# Substitutions in a nanobody against a BMC domain protein

The target is a BMC domain-containing protein from Chloroflexota: MKGEQIMARTVGIIESRSLVDLMEATDRASKSADVRFVRYERIGEGRVATVMEGDIANLQIALEAARNGHHENGISTRLLTNVDPGLLGVFGLPGGKPWRW

The starting binder is a nanobody, numbered sequentially along its chain: QVQLQESGGGLVQAGGSLRLSCAASGSISSFDILGWYRQAPGKLRELVAAIVNDGSTYYADSVKGRFTISRDNAKNTVYLQMNSLKAEDTAVYYCNAWREVGRQFVPYWGQGTQVTVSS

In silico complex, binder last:
């Protein structure tokens, strides 16, 4: 009998072409709901992203807040469900370790 | 490896001004983002101001018009000029920088400097 279960994770992604706008949108998202910042990363084609983790309801609130900024710069968001915890390292550098605050 | 060291914090009356400095042990021109965060007791760390290597800046709504971030690449120093200070600005202020390594942005943090605004 196993004493614990590996929990699938829900991940929120905030995307932008502007790193400063991404930082602002991430700050709004973090203040609006109980979500955890994981990392910033470059995702190609001049775009950057924030990876966040939390439950689905909180991520939906946070991602809505990220989209509702004062910008014309095209903040986009995605919600990824059932993310294998081991794959969270794949969103970062080779080796996949999250940064400490 | 770059280290960041803040200075310039202290006690100041409401309405007063302070300038925070953040000295880097290496070139700040290599960072993609330089910024300041603050954390008051019992609260989450919040972004105050940032300057990106393309010159663009961000300010939290609570500090717009009162705070100015700037950089001096020759001195490897980042500044936060804080004017019209209010009691709600009381916090530990952290210098922060981000550099892209591979596809992740690596953060660097200072140790923090206390700013206390008395009424």
């Amino acid at each position: 009998m196993k004493g614990e279960q590996i929990m699938a994770r829900t991940v929120g992604i905030i995307e932008s072409r502007s790193l400063v706008d991404l930082m602002e949108a991430t700050d709004r998202a973090s203040k609006s709901a109980d979500v955890r910042f994981v990392r910033y990363e470059r995702i190609g084609e001049g775009r950057v992203a924030t990876v966040m983790e939390g439950d689905i309801a909180n991520l939906q609130i946070a991602l809505e807040a990220a989209r509702n900024g004062h910008h014309e710069n095209g903040i986009s968001t995605r919600l990824l469900t059932n993310v294998d915890p081991g794959l969270l390292g794949v969103f970062g550098l080779p080796g996949g370790k999250p940064w400490r605050w | 490896q770059v280290q960041l060291q803040e200075s310039g914090g202290g006690l100041v009356q409401a309405g007063g001004s302070l300038r925070l400095s953040c000295a880097a042990s290496g070139s700040i021109s290599s960072f993609d983002i330089l910024g300041w965060y603050r954390q008051a007791p019992g609260k989450l760390r919040e972004l105050v101001a940032a300057i990106v290597n393309d010159g663009s800046t961000y300010y939290a709504d609570s500090v717009k018009g009162r705070f100015t971030i700037s950089r001096d690449n020759a001195k490897n120093t980042v500044y936060l000029q804080m004017n019209s200070l209010k009691a709600e600005d009381t916090a530990v202020y952290y210098c922060n920088a981000w550099r892209e390594v591979g596809r992740q942005f690596v953060p660097y943090w200072g140790q923090g400097t206390q700013v206390t605004v008395s009424s």

Every structure and every effect on binding described here comes from computation, not experiment.

1. Carrying isoleucine in place of Trp98 and tryptophan in place of Arg103, the nanobody is predicted to bind far more weakly than its parent, the best design so far. In the parent's CDR3 loop, Trp98 rests against the target's Phe37 and Tyr40, while Arg103 hydrogen-bonds to the backbone of the target's Arg42. The variant has no reliable modelled position on the target, so neither substitution can be singled out.

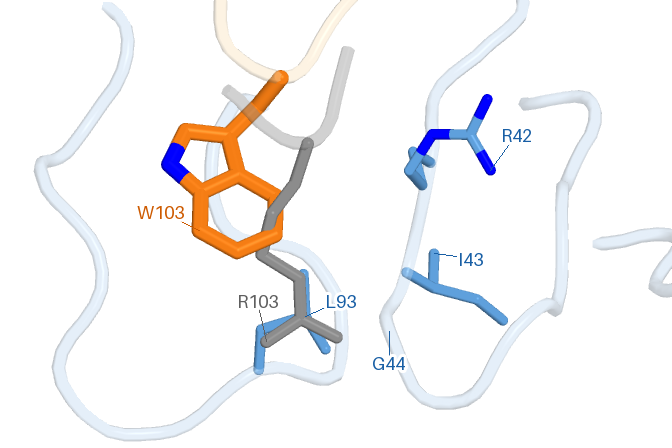
Tryptophan in place of Arg103 near the target's Arg42, Ile43 and Gly44, with the old side chain gray, the new one orange and target residues blue. Here and below, any dashes link polar atoms that lie close in one sampled model; a bond that most other predictions lack is treated as absent in the text.

2. The predicted effect of leucine in place of Glu100, lysine in place of Arg103 and leucine in place of Phe105 is strongly detrimental. The parent's Glu100 forms a salt bridge with the target's Arg42, which leucine cannot do. Its Phe105 nestles among the target's Leu19, Tyr40, Glu41, Arg42 and Val48, and bonds backbone to backbone with Tyr40. With these CDR3 contacts disturbed together, no convincing complex emerges.

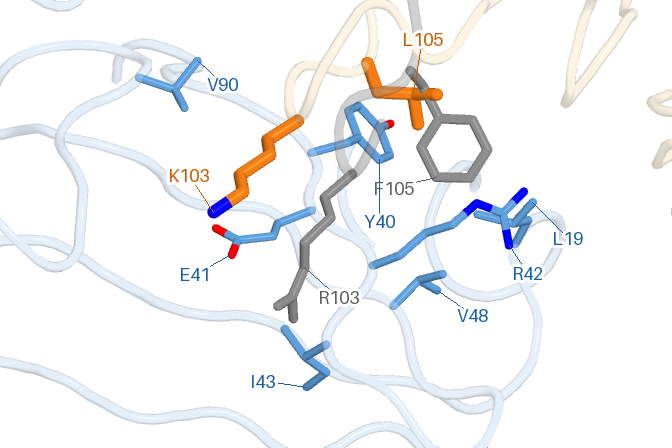
Leucine at 105 and lysine at 103, with the target's Leu19, Tyr40, Arg42 and Val48.

3. Swapped into the parent, leucine in place of Tyr58, glycine in place of Glu100 and valine in place of Gly102 severely impair predicted binding. Tyr58, in CDR2, normally lies against Val20 and Glu24 on a target helix, whereas Gly102 has no lasting contact. Losing the Glu100 salt bridge again may matter, but the variant's placement is too uncertain to tell.

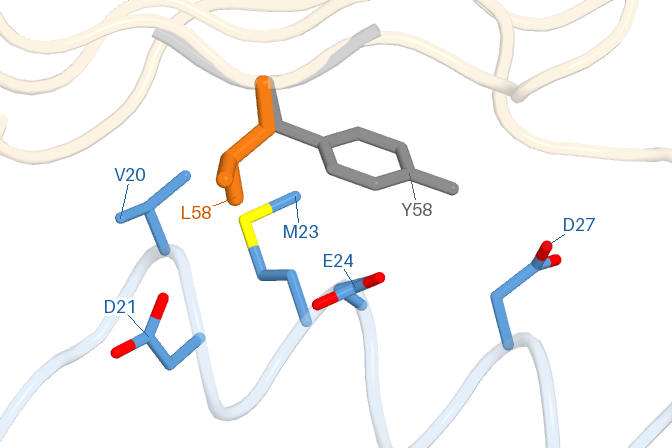
Leucine at 58, overlaid on the earlier design's pose, near the target's Val20 and Glu24.

4. The thing to know about leucine in place of Trp98 is that it weakens the predicted interaction. Leucine keeps the contact with the target's Tyr40 and reaches its Met23 and Trp101, but gives up Phe37. The binder's Arg45 also meets Trp101. In this parent, the new contacts apparently do not make up for losing the broad aromatic ring.

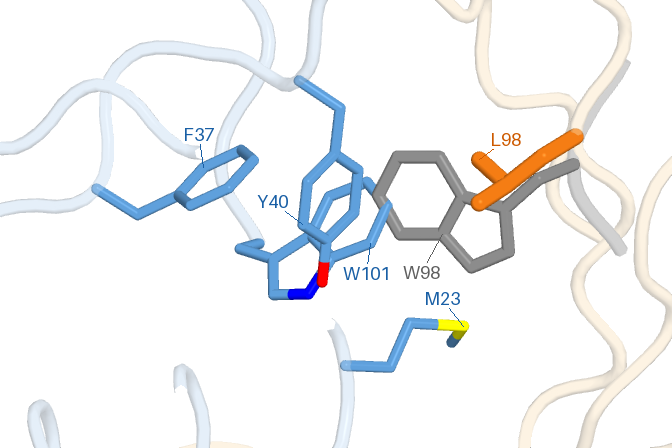
Leucine at 98 with the target's Met23, Phe37, Tyr40 and Trp101.

5. With glycine in place of Gln104, the nanobody is probably a much weaker binder than the parent. Gln104 leans on the target's Arg39, while glycine only grazes that strand. The binder shifts, bringing its Leu47 against the target's Asp27, but Arg103 loses a hydrogen bond to Arg42 and Phe105 loses touch with Val48. A flexible glycine may loosen the loop that positions both neighbors.

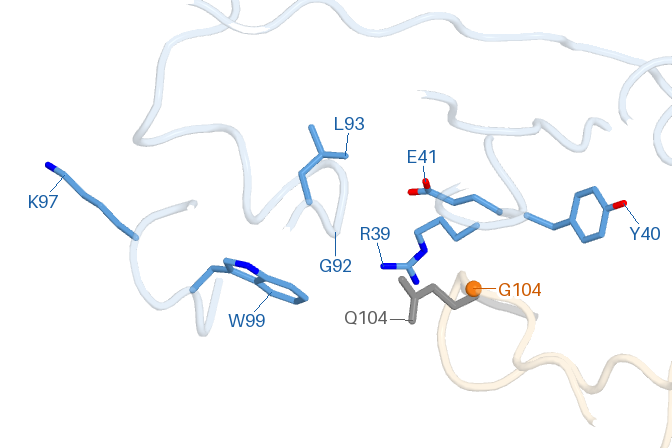
Glycine at 104 beside the target's Arg39, Tyr40 and Glu41.

6. The computed effect of alanine in place of Tyr58 and glutamine in place of Pro107 is highly unfavorable. Alanine removes the ring that covers the target's Val20 and Glu24. Pro107 makes no regular contact, although replacing a rigid proline could alter the shape of CDR3. The binder cannot be placed with confidence, leaving the cause open.

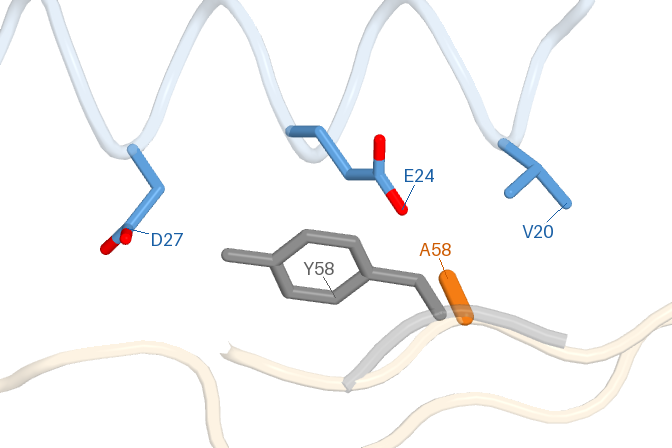
Alanine at 58 near the target's Val20, Glu24 and Asp27.

7. Introduced together, alanine in place of Ile33, leucine in place of Trp98 and glutamine in place of Val106 boost predicted binding. Ala33, in CDR1, keeps the target's Met23 but lets go of Leu19. Leu98 sits against Met23 and Tyr40, and position 106 still has no stable contact. The binder shifts, and its framework residue Leu47 gains packing and a backbone hydrogen bond with the target's Asp27. Since Leu98 alone was unfavorable, its partners matter, perhaps because a smaller residue at 33 allows this new seating. All three substitutions carry forward in the new parent.

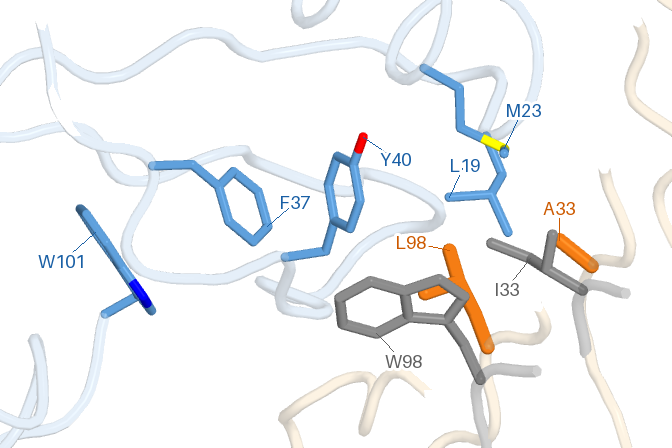
Leucine at 98 and alanine at 33, with the target's Leu19, Met23, Phe37 and Tyr40.

8. Arginine in place of Phe105 greatly weakens the modelled interaction, and no dependable binding position is found. This lone substitution shows how sensitive the site is. A likely reason is that it puts a positive charge between the target's greasy Leu19 and Val48, close to its equally positive Arg42.

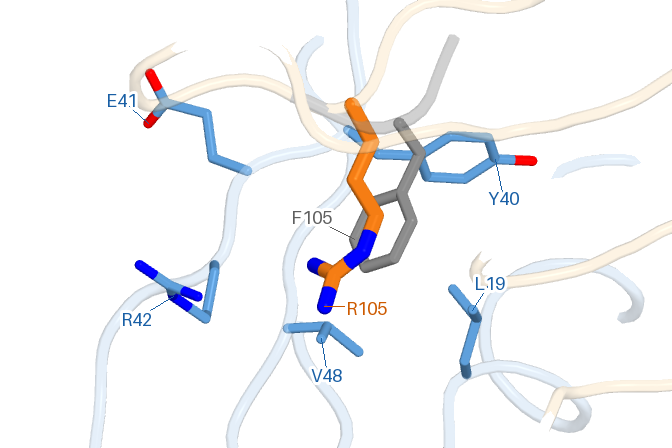
Arginine at 105 with the target's Leu19, Tyr40, Glu41, Arg42 and Val48.

9. Carrying phenylalanine in place of Leu98, lysine in place of Arg103 and proline in place of Phe105, the nanobody is expected to bind far less well than the parent. Proline has no backbone NH, which could disrupt the pairing of position 105 with the target's Tyr40. Phenylalanine also adds bulk beside the target's Met23. Without a trustworthy complex, both explanations remain guesses.

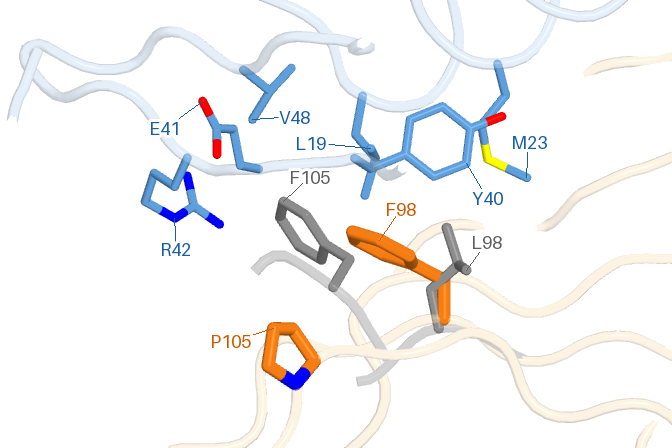
Proline at 105 and phenylalanine at 98, overlaid on the earlier design's pose, near the target's Met23 and Tyr40.

10. The effect of tyrosine in place of Asp32 and threonine in place of Ser56 on predicted binding is sharply negative. Asp32, in CDR1, only brushes the target's Leu19, whereas tyrosine presses against it and hydrogen-bonds to Arg42. Thr56 keeps serine's contact with the target's Val20, which the binder's Tyr58 now touches too. However, the binder's Val52 and Phe105 both lose Leu19, and Ala33 loses Met23. The new ring may gain its contacts by displacing more useful ones.

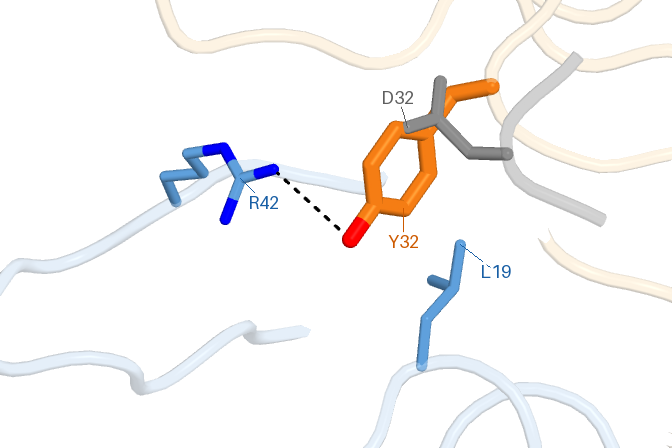
Tyrosine at 32 with the target's Leu19 and Arg42.

11. Swapped into the parent, isoleucine in place of Leu98 drastically impairs predicted binding. It retains the target's Tyr40 but trades Met23 for Leu19, while the binder's Phe105 loses its own contact with Leu19. The two side chains are equal in size and similarly greasy, so shape is the likely cause: isoleucine branches closer to the backbone.

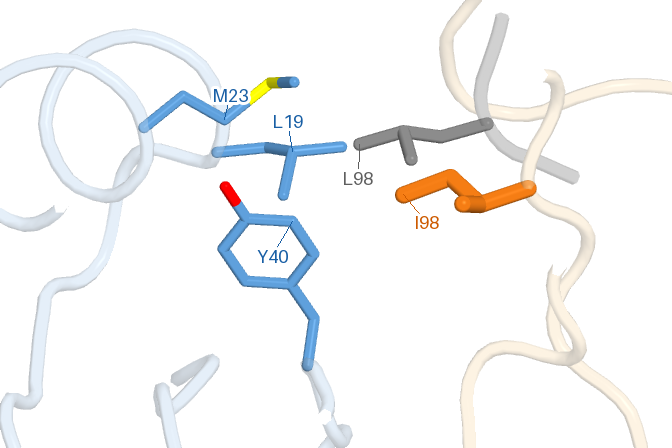
Isoleucine at 98 with the target's Leu19, Met23 and Tyr40.

12. The thing to know about glycine in place of Ala50, isoleucine in place of Ser56 and tryptophan in place of Phe105 is that they greatly weaken the predicted interaction. In CDR2, glycine removes a methyl group that touches the target's Met23, and isoleucine adds bulk beside its Val20. Tryptophan may be too large for the space Phe105 fills, but the complex is too uncertain to separate these effects.

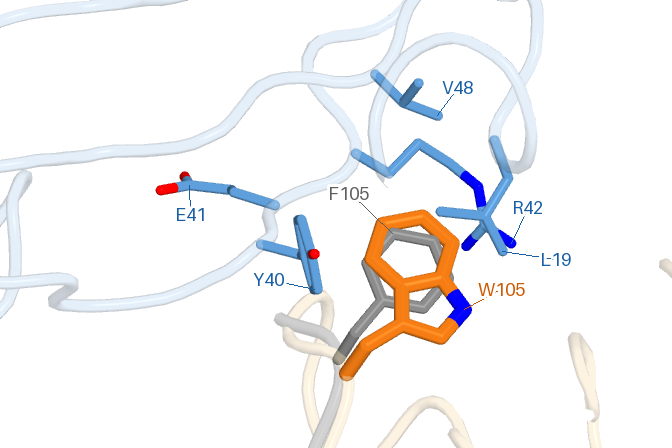
Tryptophan at 105 with the target's Leu19, Tyr40, Arg42 and Val48.

13. Carrying lysine in place of Tyr58 and isoleucine in place of Phe105, the nanobody is predicted to bind about as well as the parent. Where tyrosine rested on the target's Glu24, lysine forms salt bridges with Asp21 and Glu24 and touches Val20. Ile105 keeps phenylalanine's backbone bond and its packing, except against Leu19, which the binder's Ala33 picks up. The binder's Asp32 also pairs with the target's Arg42, while Ser56 leaves Val20. Gains and losses may cancel, and the parent is retained.

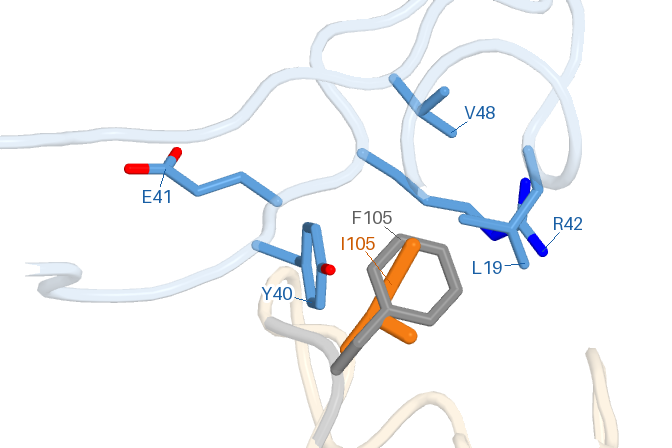
Isoleucine at 105 with the target's Leu19, Tyr40, Arg42 and Val48.

14. The computed effect of proline in place of Ala33 and tyrosine in place of both Arg103 and Phe105 is very detrimental. Proline constrains CDR1 beside the target's Met23, and Tyr105 brings a polar hydroxyl to the site near its Val48. Either could be costly, as could the new ring at 103, but the model offers no credible arrangement to inspect.

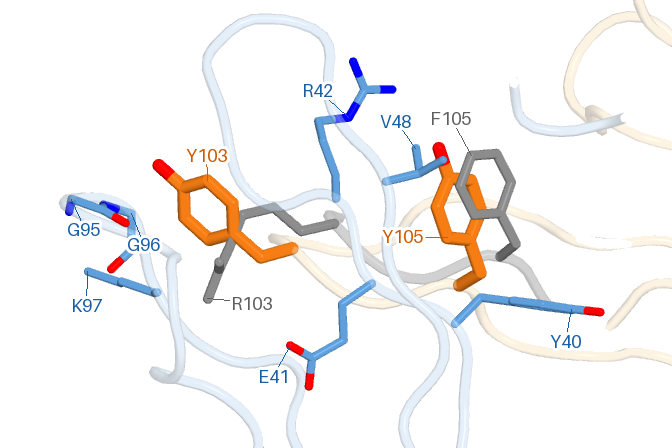
Tyrosines at 103 and 105 near the target's Tyr40, Arg42 and Val48.

15. Swapped into the current parent, alanine in place of Tyr58 and glutamine in place of Pro107 boost predicted binding. Position 58 moves from the target's Glu24 to its Val20, and Gln107 meets Tyr40, a contact proline lacked. The binder's Ala33 gains Leu19 and its Leu47 gains Glu24, although Ser56 loses Val20 and Glu46 comes near the like-charged Asp27. This same pair fared badly in variant 6, so its value depends on the substitutions since adopted at 33, 98 and 106. The variant becomes the parent.

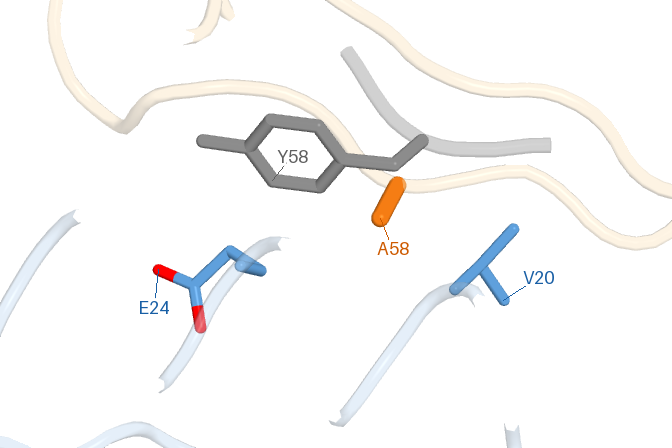
Alanine at 58 with the target's Val20 and Glu24.

16. Methionine in place of Ala33, arginine in place of Glu100 and aspartate in place of Phe105 severely weaken the expected interaction. Arg100 would face the target's Arg42 with the same charge, Asp105 puts an acid in a largely nonpolar site, and Met33 could crowd the target's Leu19 and Met23. No reliable complex is available to show which matters most.

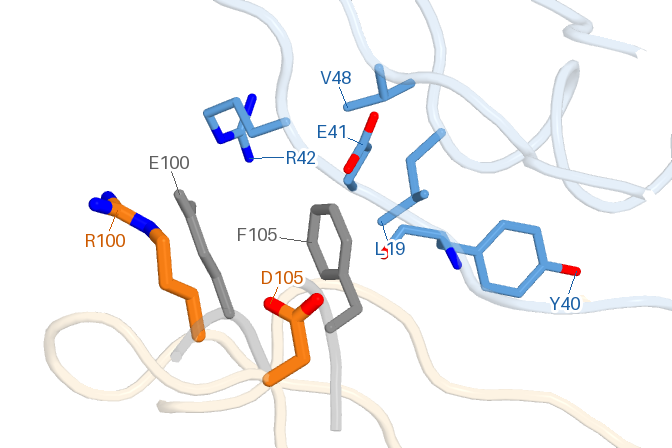
Aspartate at 105 and arginine at 100, overlaid on the earlier design's pose, near the target's Leu19, Tyr40 and Arg42.

17. With serine in place of Val52, the nanobody is probably a stronger binder than the parent. Valine, in CDR2, lies against the target's Leu19 and Val20, whereas serine only skims Val20. The binder's Ala50 now reaches Val20, suggesting that the smaller side chain lets CDR2 settle against the helix, though the contacts alone do not fully explain the gain. Ser52 carries forward.

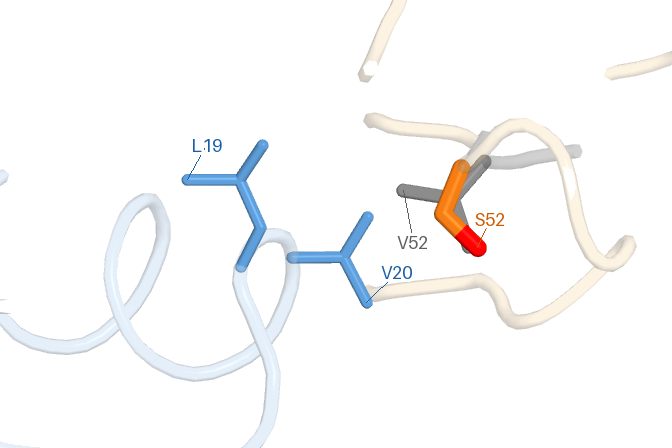
Serine at 52 with the target's Leu19 and Val20.

18. The predicted effect of alanine in place of Ser52, threonine in place of Asn96 and glycine in place of Leu98 is strongly unfavorable. Ala52 grazes the target's Val20 just as serine does, and Thr96 loses only a faint contact with Met23. Glycine, however, gives up all of leucine's packing against the target's Leu19, Met23 and Tyr40. That gap is the likeliest cause, though it is not tested alone.

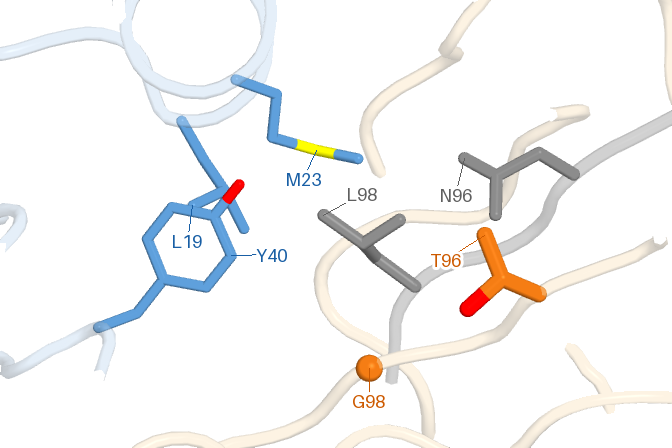
Glycine at 98 and threonine at 96, with the target's Leu19, Met23 and Tyr40.

19. Introduced into the parent, serine in place of Tyr59, glutamate in place of Phe105 and tyrosine in place of Gln107 heavily impair predicted binding. Position 59 remains marginal beside the target's Glu24, and Tyr107 adds Phe37 to the existing Tyr40 contact. Glu105 holds only the target's Tyr40, abandoning Leu19, Glu41, Arg42 and Val48. The binder shifts and makes some new contacts, but its Asp61 loses a salt bridge to Arg28 and its Leu98 leaves Met23. Losing the nonpolar anchor at 105 plausibly outweighs the gains.

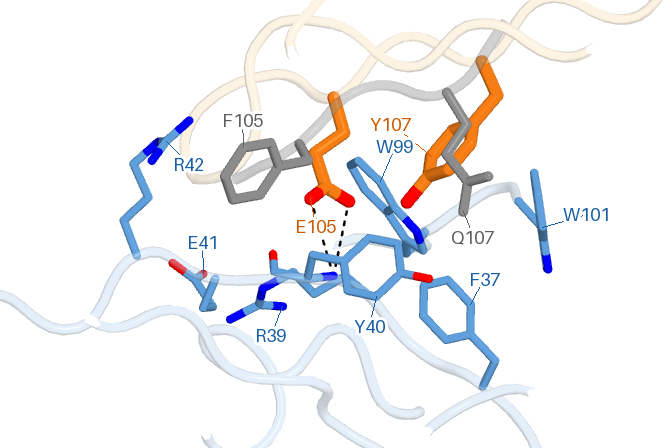
Glutamate at 105 and tyrosine at 107, with the target's Phe37, Tyr40 and Arg42.

The best design overall is variant 17, which has a confidently modelled interface and is predicted to bind far better than the start. It carries Ala33, Ser52, Ala58, Leu98, Gln106 and Gln107.

Its sequence is: QVQLQESGGGLVQAGGSLRLSCAASGSISSFDALGWYRQAPGKLRELVAAISNDGSTAYADSVKGRFTISRDNAKNTVYLQMNSLKAEDTAVYYCNALREVGRQFQQYWGQGTQVTVSS

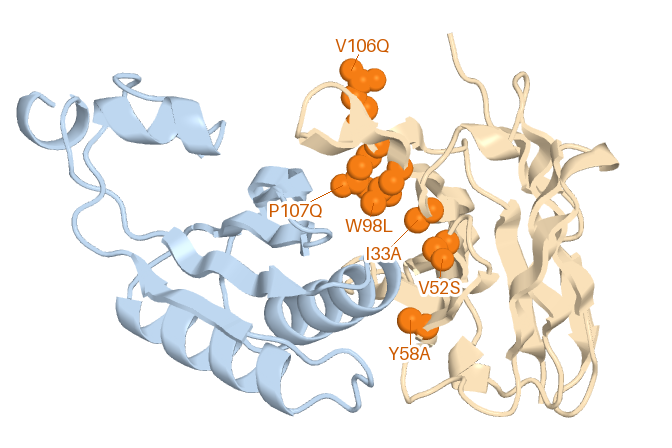
The final complex, with the target pale blue, the binder pale orange and the side chains that differ from the start as orange spheres.

Along the target's strand from Arg39 to Arg42, the predictions favor a CDR3 that pairs backbone to backbone through positions 103 and 105. Position 105 wants a substantial nonpolar side chain: phenylalanine serves well, isoleucine is tolerated alongside Lys58, and every variant with a charge there fares badly. The binder's Gln104 and Gln107 rest on the target's Arg39 and Tyr40. Glu100 complements Arg42, although it was never changed alone.

At the target's Leu19, Val20 and Met23, the predictions favor small binder residues at 33, 50, 52 and 58, with Leu98 bridging from this helix to Tyr40. Farther along the helix, the binder's framework contributes Leu47 against Glu24 and Asp27, and salt bridges from Asp61 to Arg28 and from Glu46 to Lys31.

The modelled results argue against glycine at 104, isoleucine or glycine at 98, and probably a bulky ring at 32. They also favor judging substitutions in context, since both Leu98 and the Ala58 and Gln107 pair appear in improved designs only once other positions change with or before them.